Side-chain swaps in a nanobody against a DUF2255 family protein

The target is a DUF2255 family protein from Agrococcus.

Target sequence: MTWQPDELAAVHGAKELEIITSRADGSLRKPVPIWHAAVDGELYVRSAYGPDSAWYRRTADAAFAHIKAGGVSADVTAEHLDEDDTVHDAIDAAMREKYGAWPESLATIVSPESRRVTLRLTPGI

Starting nanobody, numbered sequentially along the chain: EVQLVESGGGLVQPGGSLRLSCAASGRGFEDYDVGWFRQAPGKGRELVASIDADDNETYYPDSVEGRFTISRDNAKRMVYLQMNSLRAEDTAVYYCAALNQRDPFRPLRYWGQGTQVTVSS

Here is the predicted structure of the unmutated complex.
């Protein structure tokens, strides 16, 4: 599935995205606010705390999460983005445009290390 | 902001046990996930245990699962790491860290100063 353009625009326009992971018994964990950006019709997220972040480990392991942003709620599949993918430059640019008011946090999110903890989120069927 | 002080490190024989403590000060400690990390000489920091703020769910990598146990006491503002069945490869400086996952605009981790654990005959 791909994002509808209006839907993705609303998601991108939100300052933060709530990511919600499921426990083994199916119950939902508390939402975690994270940073996100849309690039060329795709939605990307990165872990500010690196690979040790619980939401990142859980989302990457399940390849699935629930999200809420900009009035949109969606079930998404999550795919790891290779750190050498050329789209990372565009993701960095989008993050700088969106989050320029928070330079310390921004520096973390656009660091080379953050490229290794980047997920592409795609709407489910 | 949160400040962290580790204690309880020392010299122990293989097969032995140690309990590390992490004392926290500062506002909002109960809102942070907490992790224990270790760093052996010449290596990077490695997560060895974590505990979620909201439901106390724990995580351990395979290298320590079954031997290490993390716990927290929000009333005393303490996090503990019980280390059992210690091996020479567990020798490292151990750090606790508090992670504020509820405020993405402050992504910095708060680290303690570290406590040395040495497993040797």
């Amino acid at each position: 599935m791909t994002w509808q353009p209006d839907e993705l625009a609303a998601v991108h326009g939100a300052k933060e995205l709530e990511i919600i992971t499921s426990r083994a018994d199916g119950s939902l964990r508390k939402p975690v606010p994270i940073w996100h950006a849309a690039v060329d019709g795709e939605l990307y997220v990165r872990s500010a705390y690196g690979p040790d972040s619980a939401w990142y480990r859980r989302t990457a392991d399940a390849a699935f999460a629930h999200i809420k942003a900009g009035g949109v709620s969606a079930d998404v599949t999550a795919e790891h983005l290779d750190e050498d993918d050329t789209v990372h430059d565009a993701i960095d640019a989008a993050m700088r445009e969106k989050y320029g008011a928070w330079p310390e946090s921004l520096a973390t999110i656009v660091s080379p290390e953050s490229r290794r903890v980047t997920l592409r989120l795609t709407p489910g069927i | 902001e949160v400040q962290l002080v580790e204690s309880g490190g020392g010299l122990v024989q293989p097969g032995g046990s140690l309990r590390l403590s992490c004392a926290a000060s500062g506002r909002g400690f109960e809102d942070y996930d907490v992790g224990w990390f270790r760093q052996a000489p010449g290596k990077g920091r490695e997560l060895v245990a974590s505990i979620d703020a909201d439901d106390n769910e724990t995580y351990y990598p395979d290298s320590v699962e079954g031997r290490f146990t993390i716990s927290r006491d929000n009333a005393k503002r303490m996090v503990y790491l019980q280390m059992n069945s210690l091996r020479a490869e567990d020798t490292a400086v151990y750090y606790c860290a508090a992670l504020n996952q509820r405020d993405p605009f402050r992504p910095l981790r708060y680290w303690g100063q570290g406590t040395q654990v040495t497993v040797s005959s």

All structures and binding effects described here are computed predictions, and only experiments could confirm them.

1. The starting nanobody serves as the template. Leu99Phe changes a CDR3 residue that rests against the target's Tyr49. Predicted affinity is essentially unchanged, and the template stays. Phenylalanine lies against the same tyrosine, so an aromatic ring seems to offer nothing here that leucine does not.

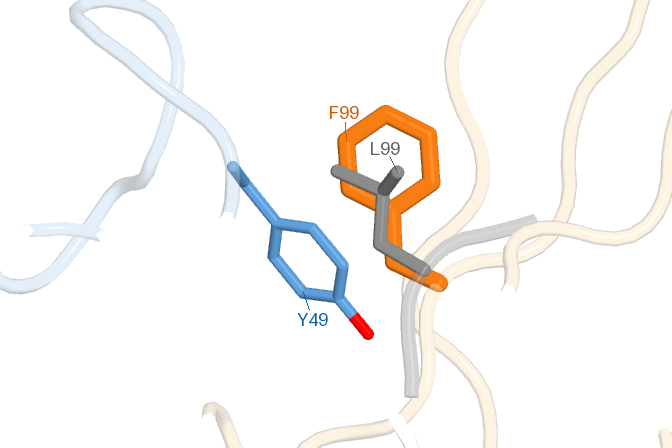
Leu99Phe beside the target's Tyr49, with the old side chain in gray, the new one in orange and target residues in blue. Each close-up shows one of several predicted models, with close polar atoms joined by dashes; the discussion ignores those that don't recur across predictions.

2. Phe105Gln replaces a CDR3 ring that touches the target's Lys15, Glu16, Trp35 and Trp102, while its backbone hydrogen-bonds to the target's Ser105. The candidate is about as likely to bind, by the model, and is not adopted. Glutamine keeps only the Trp102 contact and the backbone bond, which suggests that the ring's wider contacts are dispensable.

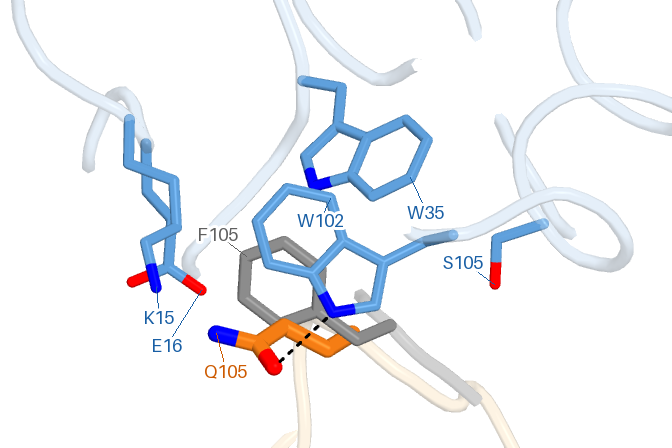
Phe105Gln with the target's Lys15, Glu16, Trp35, Trp102 and Ser105.

3. Leu99Gly removes the side chain lying against the target's Tyr49. The swap is predicted to weaken binding greatly and is discarded. No reliable bound arrangement emerges. Since leucine and phenylalanine both serve, the position probably needs hydrophobic bulk, either to cover the tyrosine or to steady the loop.

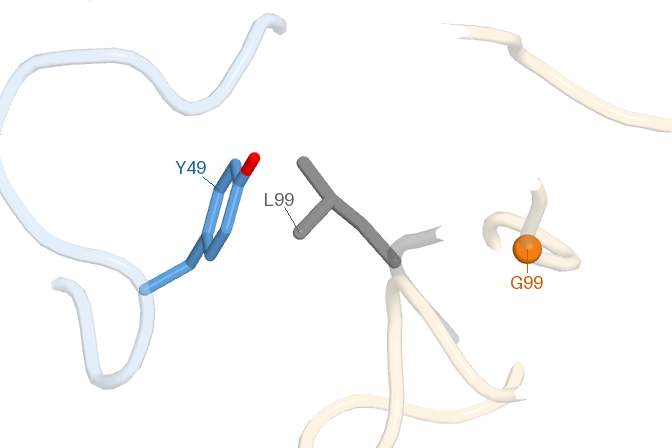
Leu99Gly next to the target's Tyr49.

4. Asn100Gly alters a CDR3 residue whose backbone hydrogen-bonds to the target's Tyr49. Predicted affinity is lower, so asparagine stays. Glycine only grazes Tyr49, and the binder's Phe105 loses its backbone bond to the target's Ser105. New bonds from the binder's Asp54 to the target's Arg23 and Lys30 do not compensate. A more flexible loop may hold its binding shape less well.

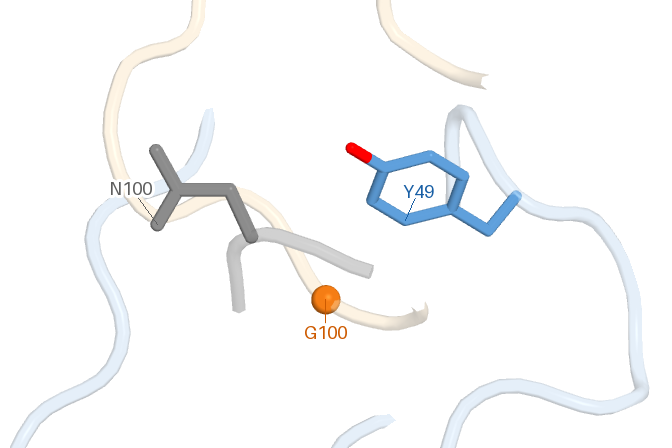
Asn100Gly near the target's Tyr49, with the old binder laid onto the new pose.

5. Asn100Ile puts a branched hydrophobic side chain at the same position, where the backbone bonds to the target's Tyr49. By the model, this candidate is far less likely to bind, and it is dropped. It finds no dependable placement on the target. With both glycine and isoleucine unfavorable, asparagine's compact polar side chain may help shape the loop.

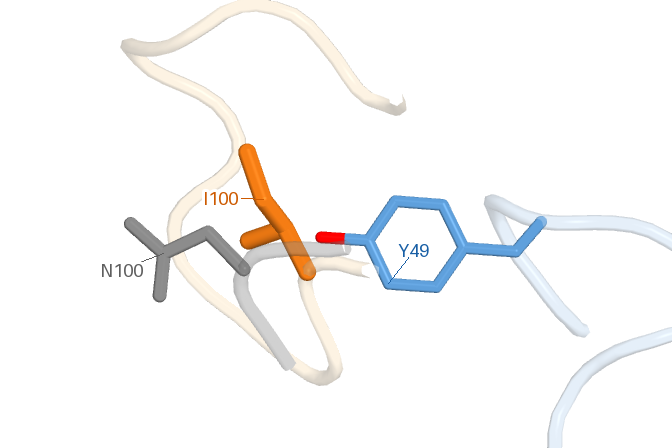
Asn100Ile beside the target's Tyr49.

6. Gln101Glu gives a negative charge to a CDR3 residue in contact with the target's Tyr49. This is predicted to strengthen binding, and the candidate becomes the template. Glutamate still touches Tyr49 and now also meets the target's Ser53, forming a hydrogen bond with it. The carboxylate, a stronger acceptor than an amide, probably suits the donors along this target loop.

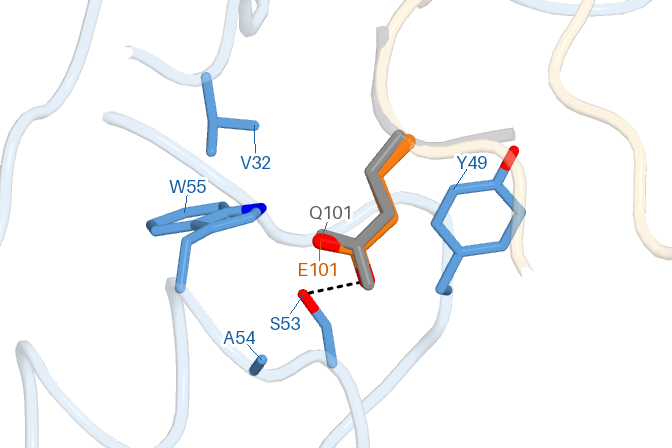
Gln101Glu with the target's Val32, Tyr49, Ser53, Ala54 and Trp55.

7. Arg102Trp replaces a CDR3 arginine that lies against the target's Lys30, bringing like charges together. Predicted affinity falls sharply, and arginine is retained. Tryptophan makes only glancing contact with the target's Lys30 and Pro33. The binder's Glu101 also loses its contact with Tyr49, and its Phe105 the backbone bond to Ser105. Any relief of repulsion seems outweighed by a rigid ring that unsettles the loop.

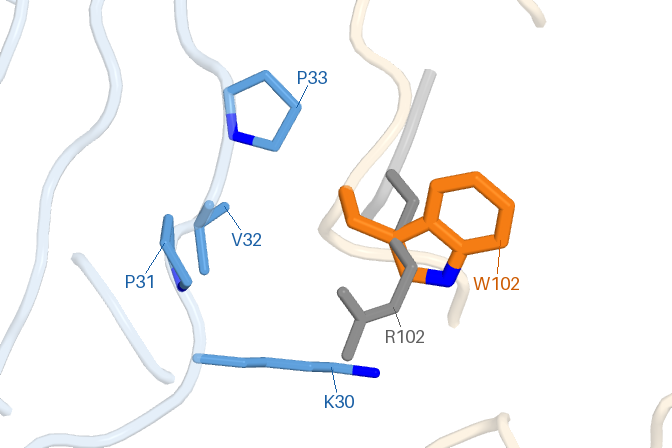
Arg102Trp alongside the target's Lys30, Pro31, Val32 and Pro33.

8. Asp54Lys reverses the charge of a CDR2 residue that, in this template, forms a salt bridge with the target's Arg23 and touches its Lys30. The candidate is much less likely to bind, by the model, and is set aside. Lysine finds no lasting partner, the nanobody shifts, and its Glu101 loses both the Tyr49 contact and the Ser53 hydrogen bond. Repulsion from the basic patch is the likely cause.

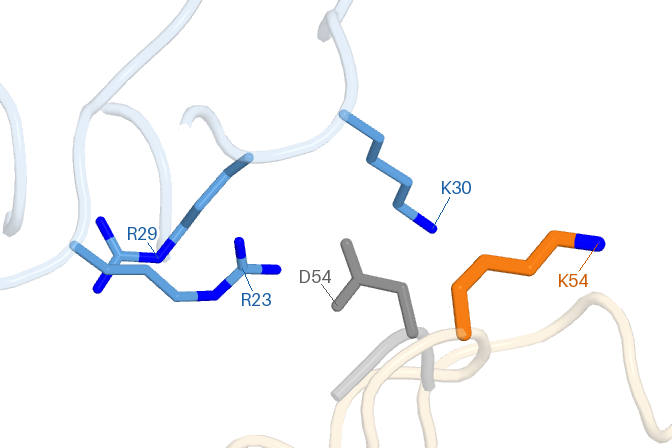
Asp54Lys near the target's Arg23, Arg29 and Lys30.

9. Phe105Tyr and Leu108Arg are made together in CDR3. Phe105 touches the target's Lys15, Trp35 and Trp102 and bonds through its backbone to Ser105, while the backbone of Leu108 bonds to the target's Tyr49. Predicted affinity is higher, and both swaps enter the template. Tyrosine stays against the two tryptophans and hydrogen-bonds to the target's Glu16, whereas arginine only brushes Tyr49. The binder's Glu101 gains contact with the target's Ala54 and a bond to its Trp55 backbone. The added hydroxyl is a plausible contributor, but neither swap is tested alone, so the gain belongs to the pair.

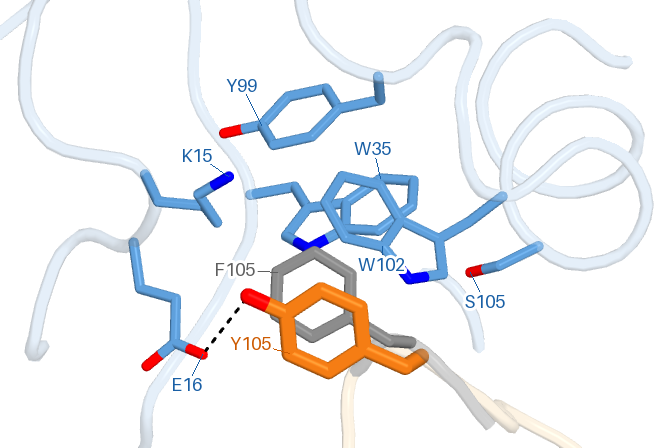
Phe105Tyr with the target's Lys15, Glu16, Trp35, Tyr99, Trp102 and Ser105.

10. Arg109Trp exchanges a CDR3 residue that leans on the target's Tyr49 and hydrogen-bonds to its backbone. The resulting candidate is more likely to bind, by the model, and takes over as the template. Tryptophan preserves both interactions and also reaches the target's Asp52. Elsewhere, the binder's Ser50 bonds to the target's Arg57, and a backbone bond to Tyr49 passes from the binder's Asn100 to its Glu101. Indole probably suits this spot because it combines a hydrogen-bond donor with a broad packing surface.

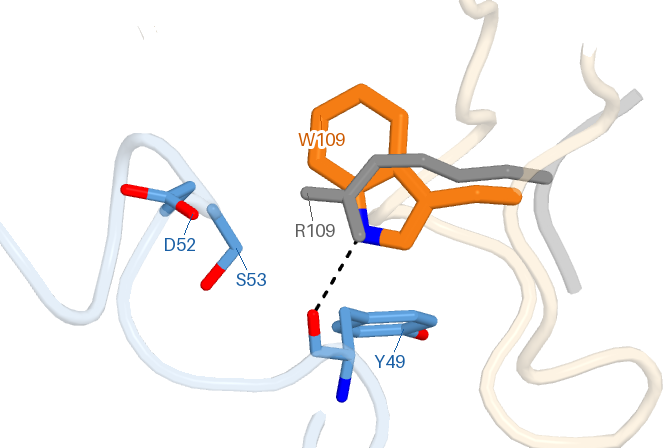
Arg109Trp against the target's Tyr49, Asp52 and Ser53.

11. Pro107Leu changes a CDR3 proline nestled against the target's Ala48, Tyr49, Ser105 and Thr108. The swap is predicted to weaken binding and is not kept. Leucine no longer touches Thr108. The binder's Glu101 loses its backbone bond to Tyr49, and its Pro104 loses both the Trp35 contact and a backbone bond to Ser105. Proline's ring probably holds these neighbors in position.

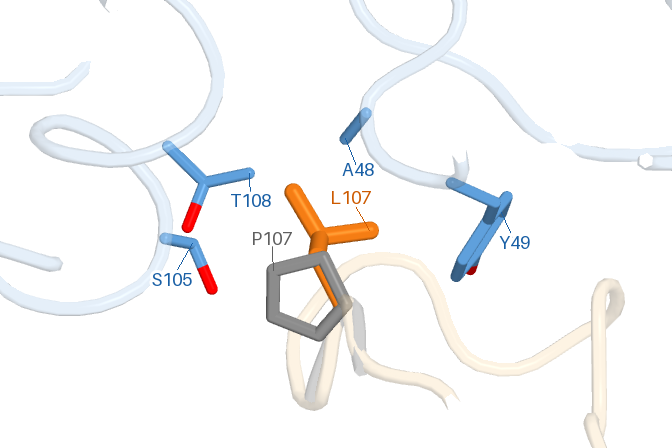
Pro107Leu among the target's Ala48, Tyr49, Ser105 and Thr108.

12. Asp33Gly strips the side chain from a CDR1 residue that just grazes the target's Ala54. Predicted affinity holds level, and the template stands. Glycine has no persistent target contact, while the binder's Asp54 gains a salt bridge with the target's Lys30. Position 33 appears peripheral.

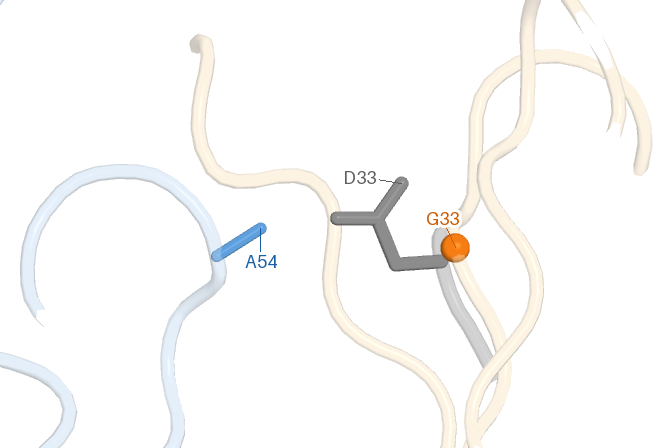
Asp33Gly near the target's Ala54.

13. Arg108Lys shortens a basic CDR3 side chain that lightly touches the target's Tyr49 and Glu104. The model finds the candidate neither more nor less likely to bind, so arginine remains. Lysine keeps only the faint Tyr49 contact, suggesting that the guanidinium group has no special role.

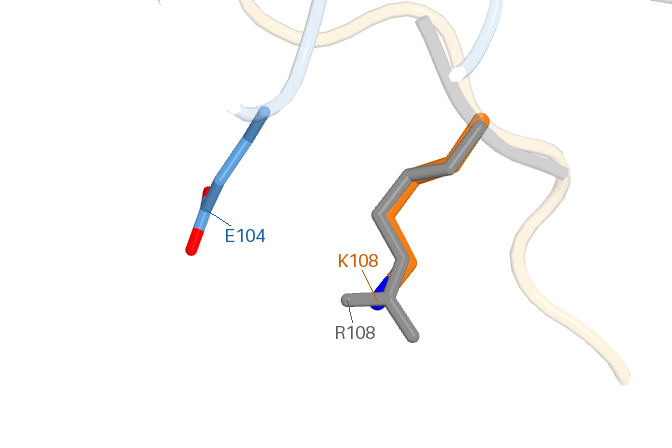
Arg108Lys beside the target's Glu104.

14. Asp55Trp replaces a CDR2 residue that forms a salt bridge with the target's Arg23. Predicted affinity is much the same, and the swap is left out. Tryptophan lies against that arginine instead. Contact between an aromatic ring and a cation may replace the ion pair, or the pair may contribute little.

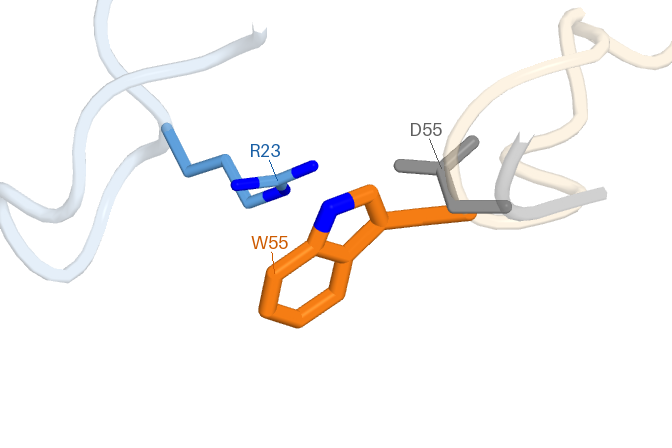
Asp55Trp next to the target's Arg23.

15. Leu99Ile moves the branch point of a CDR3 side chain that now touches the target's Tyr49 and Ser53. The swap is predicted to leave binding about where it was, so the template keeps leucine. Isoleucine retains both contacts, and the backbone bond to Tyr49 returns from the binder's Glu101 to its Asn100. Hydrophobic bulk seems to matter more here than exact shape.

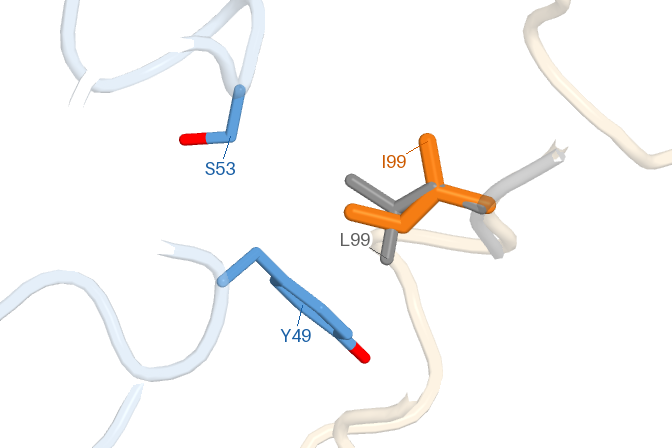
Leu99Ile with the target's Tyr49 and Ser53.

The best design overall is candidate 10, which carries Gln101Glu, Phe105Tyr, Leu108Arg and Arg109Trp. Its predicted affinity is far higher than that of the starting nanobody, and its interface is modelled with confidence.

Final sequence: EVQLVESGGGLVQPGGSLRLSCAASGRGFEDYDVGWFRQAPGKGRELVASIDADDNETYYPDSVEGRFTISRDNAKRMVYLQMNSLRAEDTAVYYCAALNERDPYRPRWYWGQGTQVTVSS

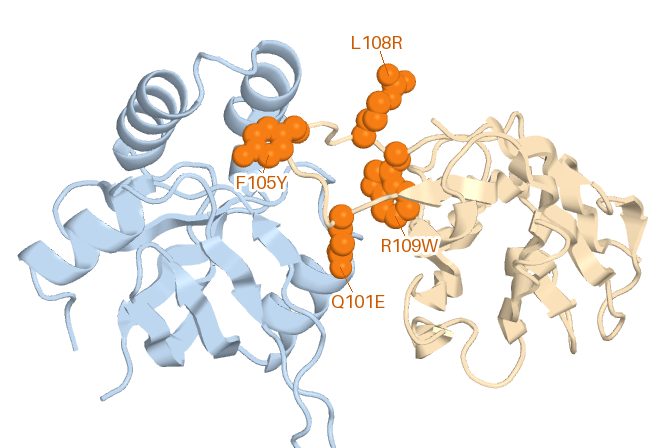
The final complex, with the target in pale blue, the binder in pale orange and side chains that differ from the start as orange spheres.

The predictions favor a binder whose CDR3 closely surrounds the target's Tyr49 and the residues following it. This calls for a sizeable hydrophobic side chain at binder position 99, glutamate at 101 to accept hydrogen bonds from the target's Ala54 and Trp55 backbone, and tryptophan at 109 for both packing and hydrogen bonding. The binder's Tyr105 meets the target's Glu16, Trp35 and Trp102, although its advantage is seen only together with Arg108. The loop also appears to depend on its Asn100, Arg102 and Pro107.

Opposite the target's basic residues, the predictions favor keeping CDR2 largely acidic. In the final model, the binder's Asp52 pairs with Arg58, its Asp55 with Arg23, and its Glu57 with Arg29 and Arg58. Of these, only Asp55 is varied, and it tolerates tryptophan, just as position 33 tolerates glycine and 108 lysine. The predictions argue against a positive charge at binder position 54, glycine at 99 or 100, isoleucine at 100, tryptophan at 102 and leucine at 107.